Student: The target is a type II toxin-antitoxin system HicA family toxin from Bacteria candidate phyla: MSKLPRDVPGDQLIRALARAGWYQNHQVGSHVTLRHNEKPGKKLVIPVHPGRSLKPKILQRILREAELTIERPKELL

The starting nanobody, numbered sequentially along its chain, is: QVQLQESGGGLVQAGGSLRLSCAASGRTYSIGQMGWFRQAPGKEREFVATIIVQIGLTYYTDSVKGRFTISRDNAKNTVYLQMNSLKPDDTAVYYCAAARPVVLEFDDEGRYNYWGQGTQVTVSS

Predicted complex (target, then binder):
Amino acid sequence: MSKLPRDVPGDQLIRALARAGWYQNHQVGSHVTLRHNEKPGKKLVIPVHPGRSLKPKILQRILREAELTIERPKELL
Amino acid sequence: QVQLQESGGGLVQAGGSLRLSCAASGRTYSIGQMGWFRQAPGKEREFVATIIVQIGLTYYTDSVKGRFTISRDNAKNTVYLQMNSLKPDDTAVYYCAAARPVVLEFDDEGRYNYWGQGTQVTVSS
């Protein structure tokens, strides 16, 4: 059976999401909030604990919320 | 709609290195994730590595961690698998695979929509 992803630290995920335009808006304690200029009203909240990886369900939720599917090429015309 | 073509397979001695390439063509803007699977003789196909295209996040099966690196060249719609410290047990046909949405069960081959024809990697002892 498929395994949920593990061993992905929160800071690694933040750096990866930056490549899709998610920038750090602010941080409260261990929780970093990311926003995206082309997705108003959307935010991602990522726990960052040194030496720890994200819980698999949290990673899945963040990836789902980040909307990492098809870019909209017709709207770029 | 999407075609995948692997290259870079061959014969290599144990301890050696090899780099596989997978070129994607067609409606490549629809691809959210690419990965590699392999099938040794007499065994079921198994997951090796995957990359989420837009963000470059990677994931590996345990037996290749630290030895294999998946990467992507966005300009060429090409994914690579750098294989170092190769072992005879790495001998297999390696298949490139792609999925339109991001696949949250990274190792579930049933979630990948497109497949290449495979490239043979043989590691001699």
């Amino acid at each position: 059976m498929s395994k949920l992803p593990r061993d992905v630290p929160g800071d690694q995920l933040i750096r990866a999401l930056a490549r899709a335009g998610w920038y750090q808006n602010h941080q409260v304690g261990s929780h970093v909030t990311l926003r995206h200029n082309e997705k108003p009203g959307k935010k991602l909240v990522i726990p960052v604990h040194p030496g720890r990886s994200l819980k698999p369900k949290i990673l899945q939720r963040i990836l789902r919320e980040a909307e990492l599917t098809i870019e909209r090429p017709k709207e770029l015309l | 709609q999407v075609q995948l073509q692997e290259s870079g397979g061959g014969l290599v001695q144990a301890g050696g290195s090899l780099r596989l390439s997978c070129a994607a063509s067609g409606r490549t803007y629809s691809i959210g994730q690419m990965g590699w699977f392999r099938q040794a003789p007499g065994k079921e196909r198994e997951f090796v590595a995957t990359i989420i295209v837009q963000i470059g996040l990677t994931y590996y099966t345990d037996s290749v961690k630290g030895r294999f690196t998946i990467s992507r060249d966005n300009a060429k719609n090409t994914v690579y698998l750098q294989m170092n410290s190769l072992k005879p047990d790495d001998t297999a046909v390696y298949y490139c695979a792609a999925a339109r949405p991001v696949v949250l069960e990274f190792d579930d081959e049933g979630r990948y929509n497109y497949w290449g024809q495979g490239t043979q990697v043989t590691v001699s002892s």

Tutor: All structures and outcomes here are computed predictions, not measurements.

Student: What is the predicted effect of L57Y on binding?

Tutor: Decline, and a large one. L57 in CDR2 lies against the target's helical Q12 and A16. With tyrosine, no reliable bound arrangement emerges, perhaps because the ring is too bulky there. The starting design remains the current lead.

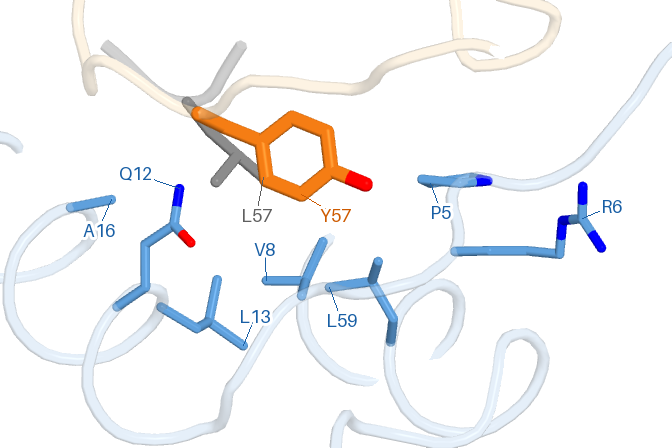
L57Y near target Q12, L13 and A16, with the old side chain gray, the new one orange and target residues blue. These views use one predicted model apiece and draw its polar contacts as dashes; the text counts only contacts that most of the models share.

Student: Is F106L expected to damage the interface?

Tutor: No, binding likely holds. F106 in CDR3 rests on the target's P5. Leucine touches K3, L4 and P5 and forms a backbone hydrogen bond with K3, but these extra contacts bring no clear advantage, so the change is not kept.

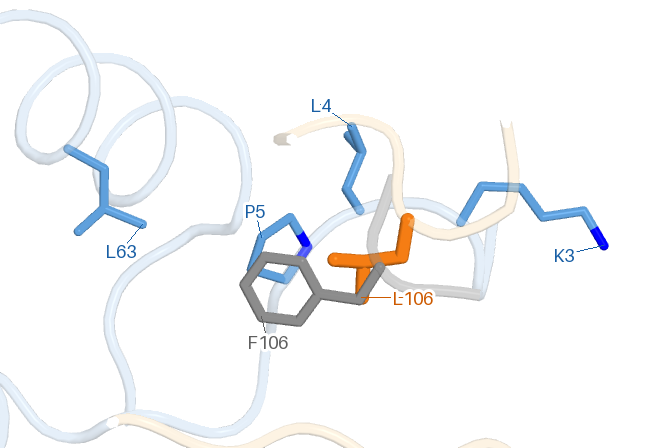
F106L beside target K3, L4 and P5.

Student: Suppose L104I were present. Would the nanobody be a poorer binder?

Tutor: No, it is predicted to be about as good. This CDR3 side chain keeps touching the target's Q60 and trades L63 for R64. That helix seems to accept either aliphatic shape, and leucine stays.

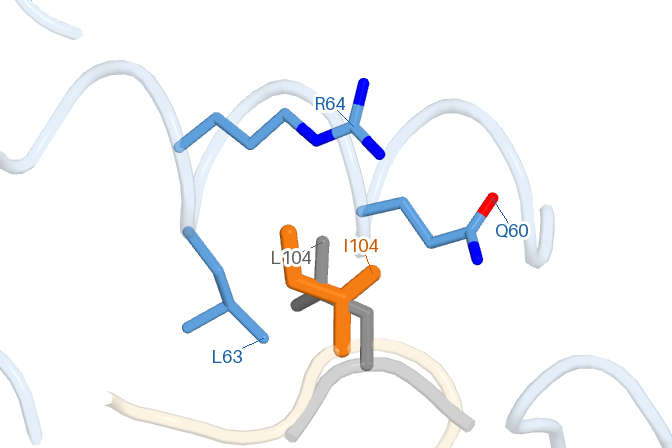
L104I with target Q60, L63 and R64.

Student: Does the L104D variant bind more tightly than the current lead?

Tutor: No, far less tightly in the prediction. Leucine's contacts with target Q60 and L63 give way to no dependable complex at all. Burying a charge against a partly hydrophobic surface is probably costly.

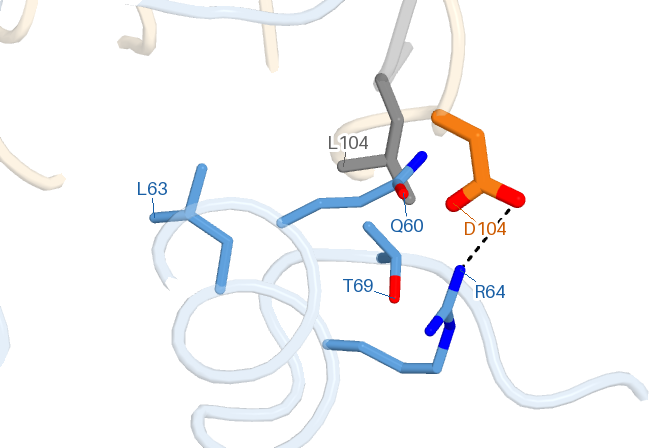
L104D near target Q60, L63 and R64.

Student: Does G56M weaken or strengthen predicted binding?

Tutor: Neither; it's steady. G56 in CDR2 only grazes the target's R19, while methionine lies against it. There is room for a side chain but no evident reward, so glycine stays.

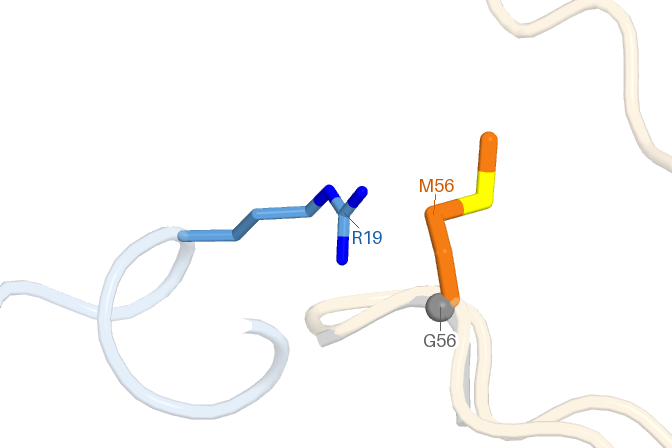
G56M beside target R19.

Student: How would you sum up the computed effect of Y29F?

Tutor: Improvement. Y29 in CDR1 only brushes target I70, and phenylalanine makes no lasting contact, so local contacts don't explain it. Elsewhere, binder G56 gains a backbone hydrogen bond to target R19 and binder L57 reaches V8 and L13, while some contacts with target L63 and L68 go. This becomes the current lead.

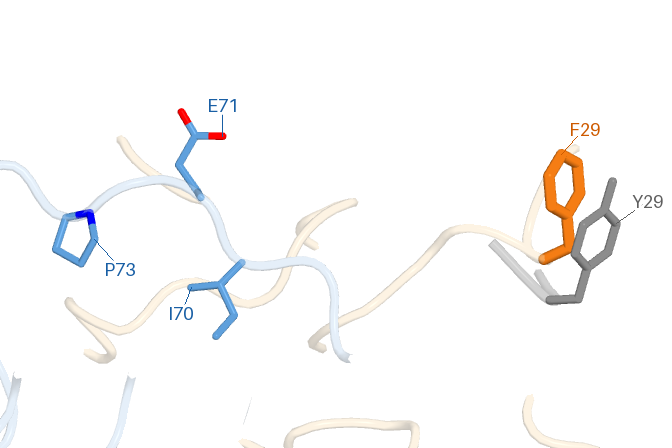
Y29F near target I70, E71 and P73.

Student: Can you tell me whether R111Y harms the interface?

Tutor: Yes, binding likely suffers badly. R111 in CDR3 forms a salt bridge with the target's E71 and a hydrogen bond to the backbone of R72, despite the like-charged K74 nearby. Tyrosine cannot supply that charge pairing, and no convincing pose is found.

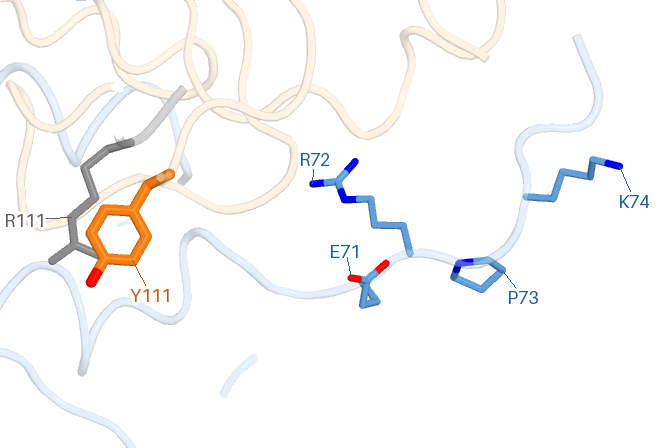
R111Y near target E71, R72 and K74.

Student: With D108S, would binding be poorer?

Tutor: Yes, poorer by the prediction. D108 in CDR3 sits against the target's S2 and hydrogen-bonds to it. Serine, shorter and uncharged, hardly reaches S2, and binder E105 loses target L4. The aspartate may help hold the target's N-terminal stretch.

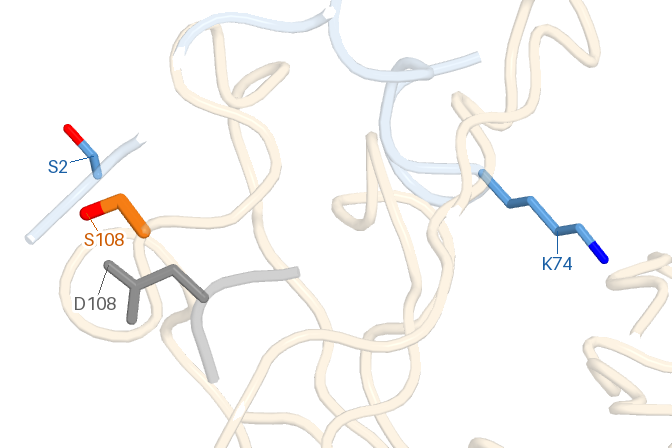
D108S with target S2 and K74.

Student: Is L104F modelled to bind more tightly than the current lead?

Tutor: No, less tightly. Here leucine touches target Q60, I70 and P73. Phenylalanine meets Q60, L63 and R64 instead, the nanobody moves, and CDR2 loses hydrogen bonds to target Q12 and R19. Accommodating the ring may cost contacts elsewhere.

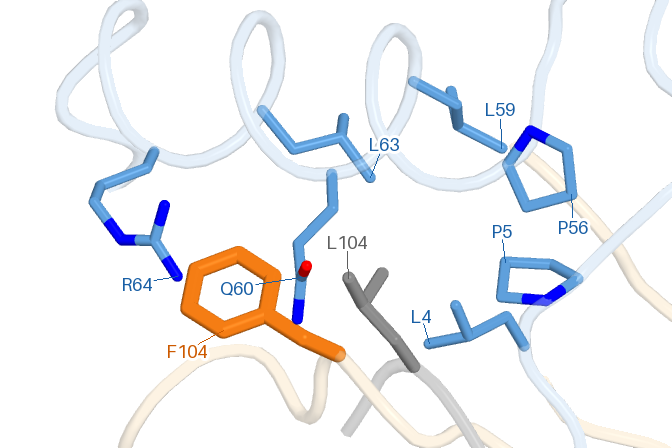
L104F near target Q60, L63 and R64.

Student: Which way does Y59N move predicted binding?

Tutor: Neither way. Y59 in CDR2 covers target P5, D7 and V8 and hydrogen-bonds to D7, whereas asparagine just skims P5. The nanobody resettles with new contacts on target L63 and L68, which may compensate. Tyrosine stays.

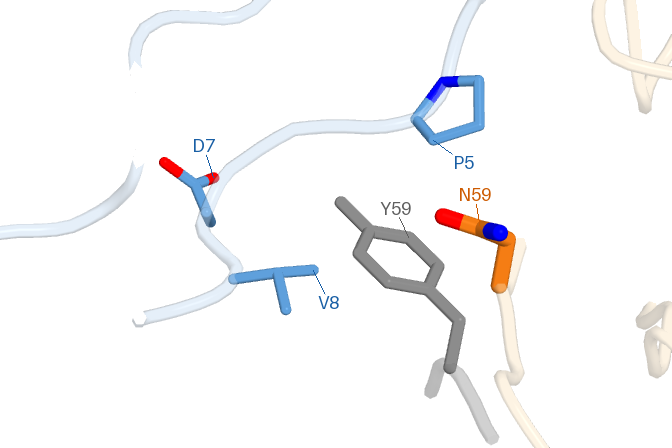
Y59N beside target P5, D7 and V8.

Student: Give me a verdict on the expected effect of D107I.

Tutor: Decline. D107 in CDR3 lightly touches target M1, S2 and K3. Isoleucine settles against K3, but binder Y59 loses its hydrogen bond to target D7. An acid plausibly suits this positively charged end of the target better than a hydrophobic group.

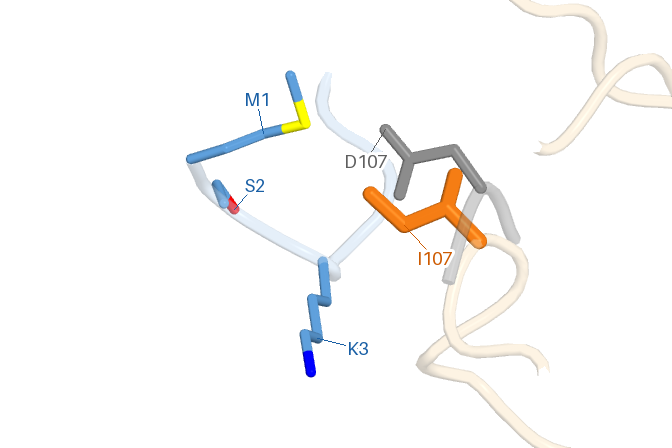
D107I with target M1, S2 and K3.

Student: Does I55L/V102F/R111K damage the interface?

Tutor: Yes, binding likely suffers. In CDR2, L55 keeps target A16 and L17 but loses L68. In CDR3, F102 touches target L63, E67 and I70 but lacks valine's backbone hydrogen bonds to T69 and E71. K111, though positive, loses the E71 salt bridge. The pose moves too, and no single change can be blamed.

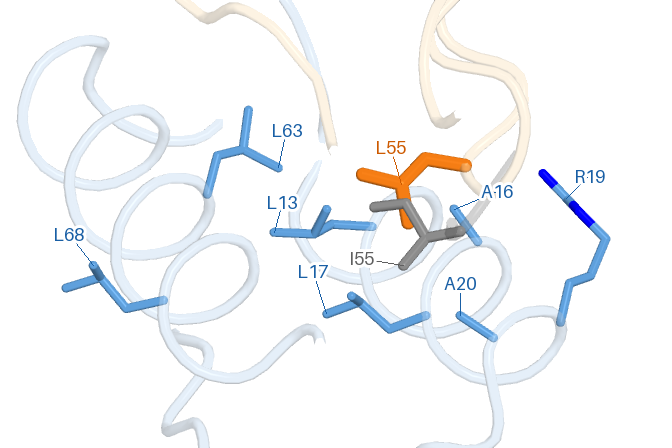
I55L, one of this variant's changes, near target A16, L17 and L68.

Student: Suppose we have Y59F. Is that a poorer binder?

Tutor: No, a better one is predicted. The ring still covers target P5 and V8, giving up D7 along with the hydroxyl. Meanwhile binder L104 reaches P5, and binder D107 hydrogen-bonds to the backbone of K3. A purely nonpolar ring may suit this proline and valine patch better. This is the new current lead.

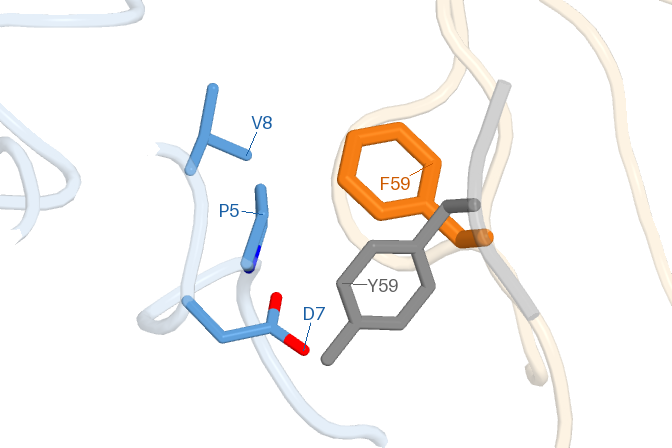
Y59F with target P5, D7 and V8.

Student: Does R111N bind more tightly than that?

Tutor: No, the prediction is less tightly. The salt bridge to target E71 disappears, and asparagine finds no stable partner. Binder P101 and V102 also lose contacts with target T69, suggesting that arginine's reach and charge help keep CDR3 on this loop.

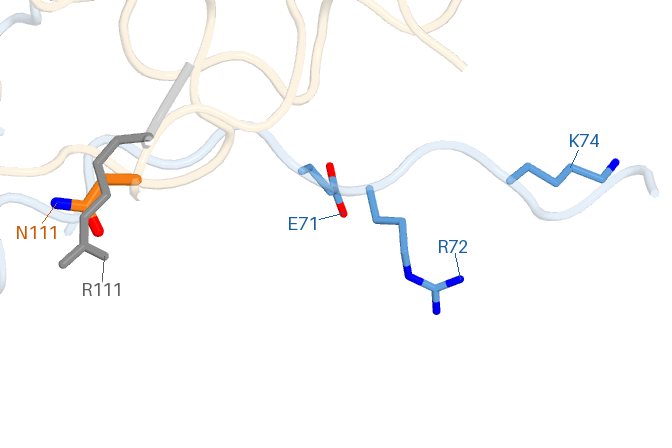
R111N near target E71, R72 and K74.

Student: Is I55F computed to weaken or strengthen binding?

Tutor: To weaken it. Isoleucine nestles among target A16, L17 and L68. Phenylalanine adds A20, L63 and A66 but leaves L68, and as the nanobody shifts, its L57 loses V8 and Q12. The ring seems too large to fit without disturbing its neighbours.

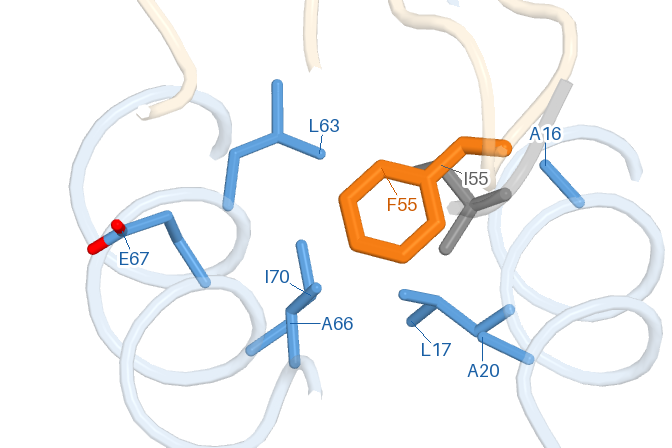
I55F among target A16, L17, A20, L63 and A66.

Student: What is the predicted consequence of F59I?

Tutor: Decline. Isoleucine keeps target P5 but misses V8, and binder L57 also loses V8 as the pose changes. Hydrophobicity alone seems insufficient. Since asparagine was tolerated earlier without V8, how the whole nanobody resettles probably matters too.

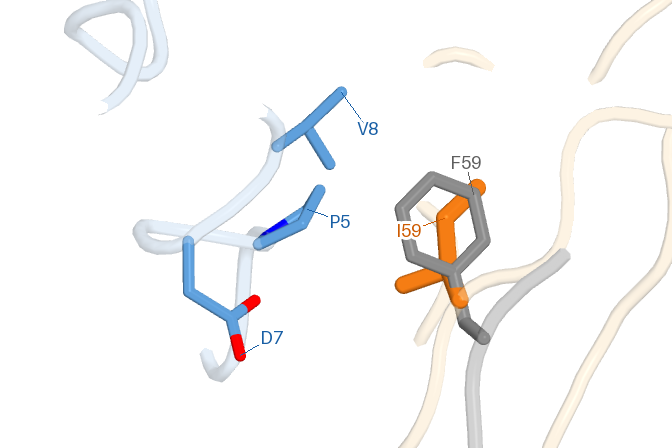
F59I beside target P5, D7 and V8.

Student: Would F59H/V102I/L104F hurt the interface?

Tutor: Yes, binding is expected to suffer. H59 loses target V8. I102 keeps only L68, dropping I70 and the backbone bonds to T69 and E71. F104 trades P5, I70 and P73 for L4 and L63. L104F was unfavorable alone, but each change's share here is unknown.

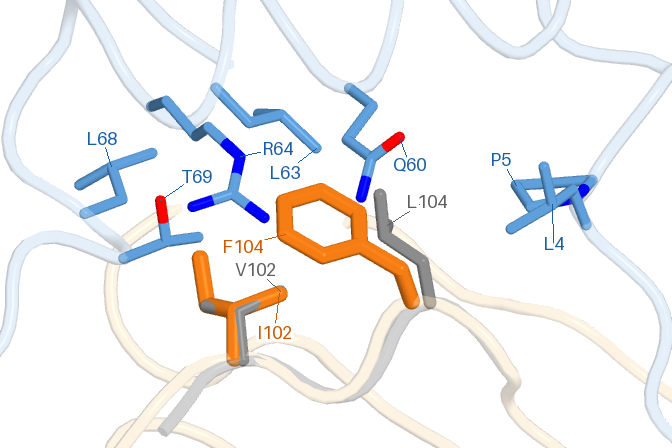
L104F and V102I near target L4, Q60, L63 and L68.

Student: Suppose F29Y/I55V/F106L were present. Would binding be poorer?

Tutor: No, it is predicted to be better. The restored Y29 meets target R72, where phenylalanine had no lasting partner. V55 keeps A16, L17 and L68 and adds a backbone hydrogen bond to R19. L106 extends from P5 to K3 and L4, with a backbone bond to K3. The nanobody shifts, bringing its framework F47 onto K3 while its V102 loses T69 and I70. F106L alone was neutral earlier, so credit goes to the combination, which becomes the current lead.

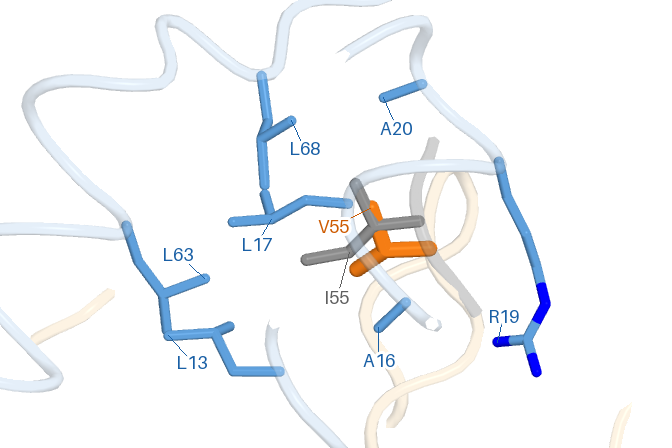
I55V, one of this variant's changes, with target A16, L17, R19 and L68.

Student: Does R27Q bind more tightly than the current lead?

Tutor: No, just as tightly in the prediction. Neither residue at this CDR1 position holds a contact with the target, which probably explains the indifference. Arginine stays.

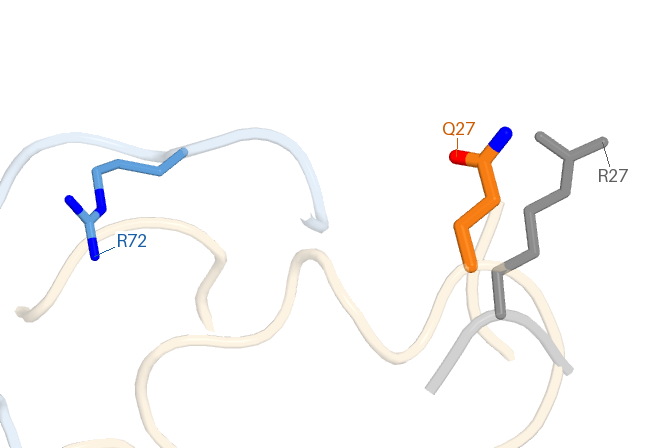
R27Q near target R72.

Student: Which design comes out best overall?

Tutor: The one carrying I55V/Y59F/F106L, with position 29 back to tyrosine. It is predicted to bind far better than the start, with a confidently modelled interface: QVQLQESGGGLVQAGGSLRLSCAASGRTYSIGQMGWFRQAPGKEREFVATIIVQVGLTFYTDSVKGRFTISRDNAKNTVYLQMNSLKPDDTAVYYCAAARPVVLELDDEGRYNYWGQGTQVTVSS

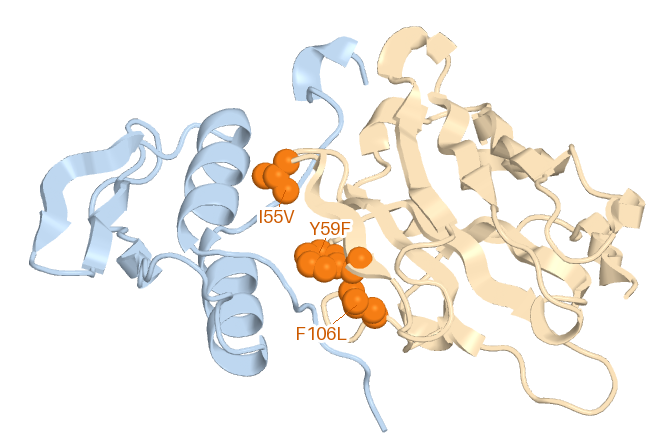
The final complex, with the target pale blue, the binder pale orange and side chains that differ from the start as orange spheres.

Student: So what does this target want from a binder?

Tutor: The predictions favor compact hydrophobic side chains against its helices: valine or isoleucine at binder position 55 for A16, L17 and L68, leucine at 57 for V8, Q12 and A16, and leucine or isoleucine at 104 for Q60 and its neighbours. Aromatic rings fare worse at all three, and aspartate at 104 fares very badly. Valine at 102 also meets L68, though its larger replacements appear only in combinations.

On the target's N-terminal stretch, the predictions favor phenylalanine at binder position 59 over P5 and V8, leucine or phenylalanine at 106 against P5, and the aspartates at 107 and 108. Arginine at 111 is worth keeping: replacing it costs predicted binding in earlier leads, although its E71 salt bridge is not among the final contacts. Above all, avoid adding bulk just to gain local contacts, since these can come at the expense of the fit elsewhere.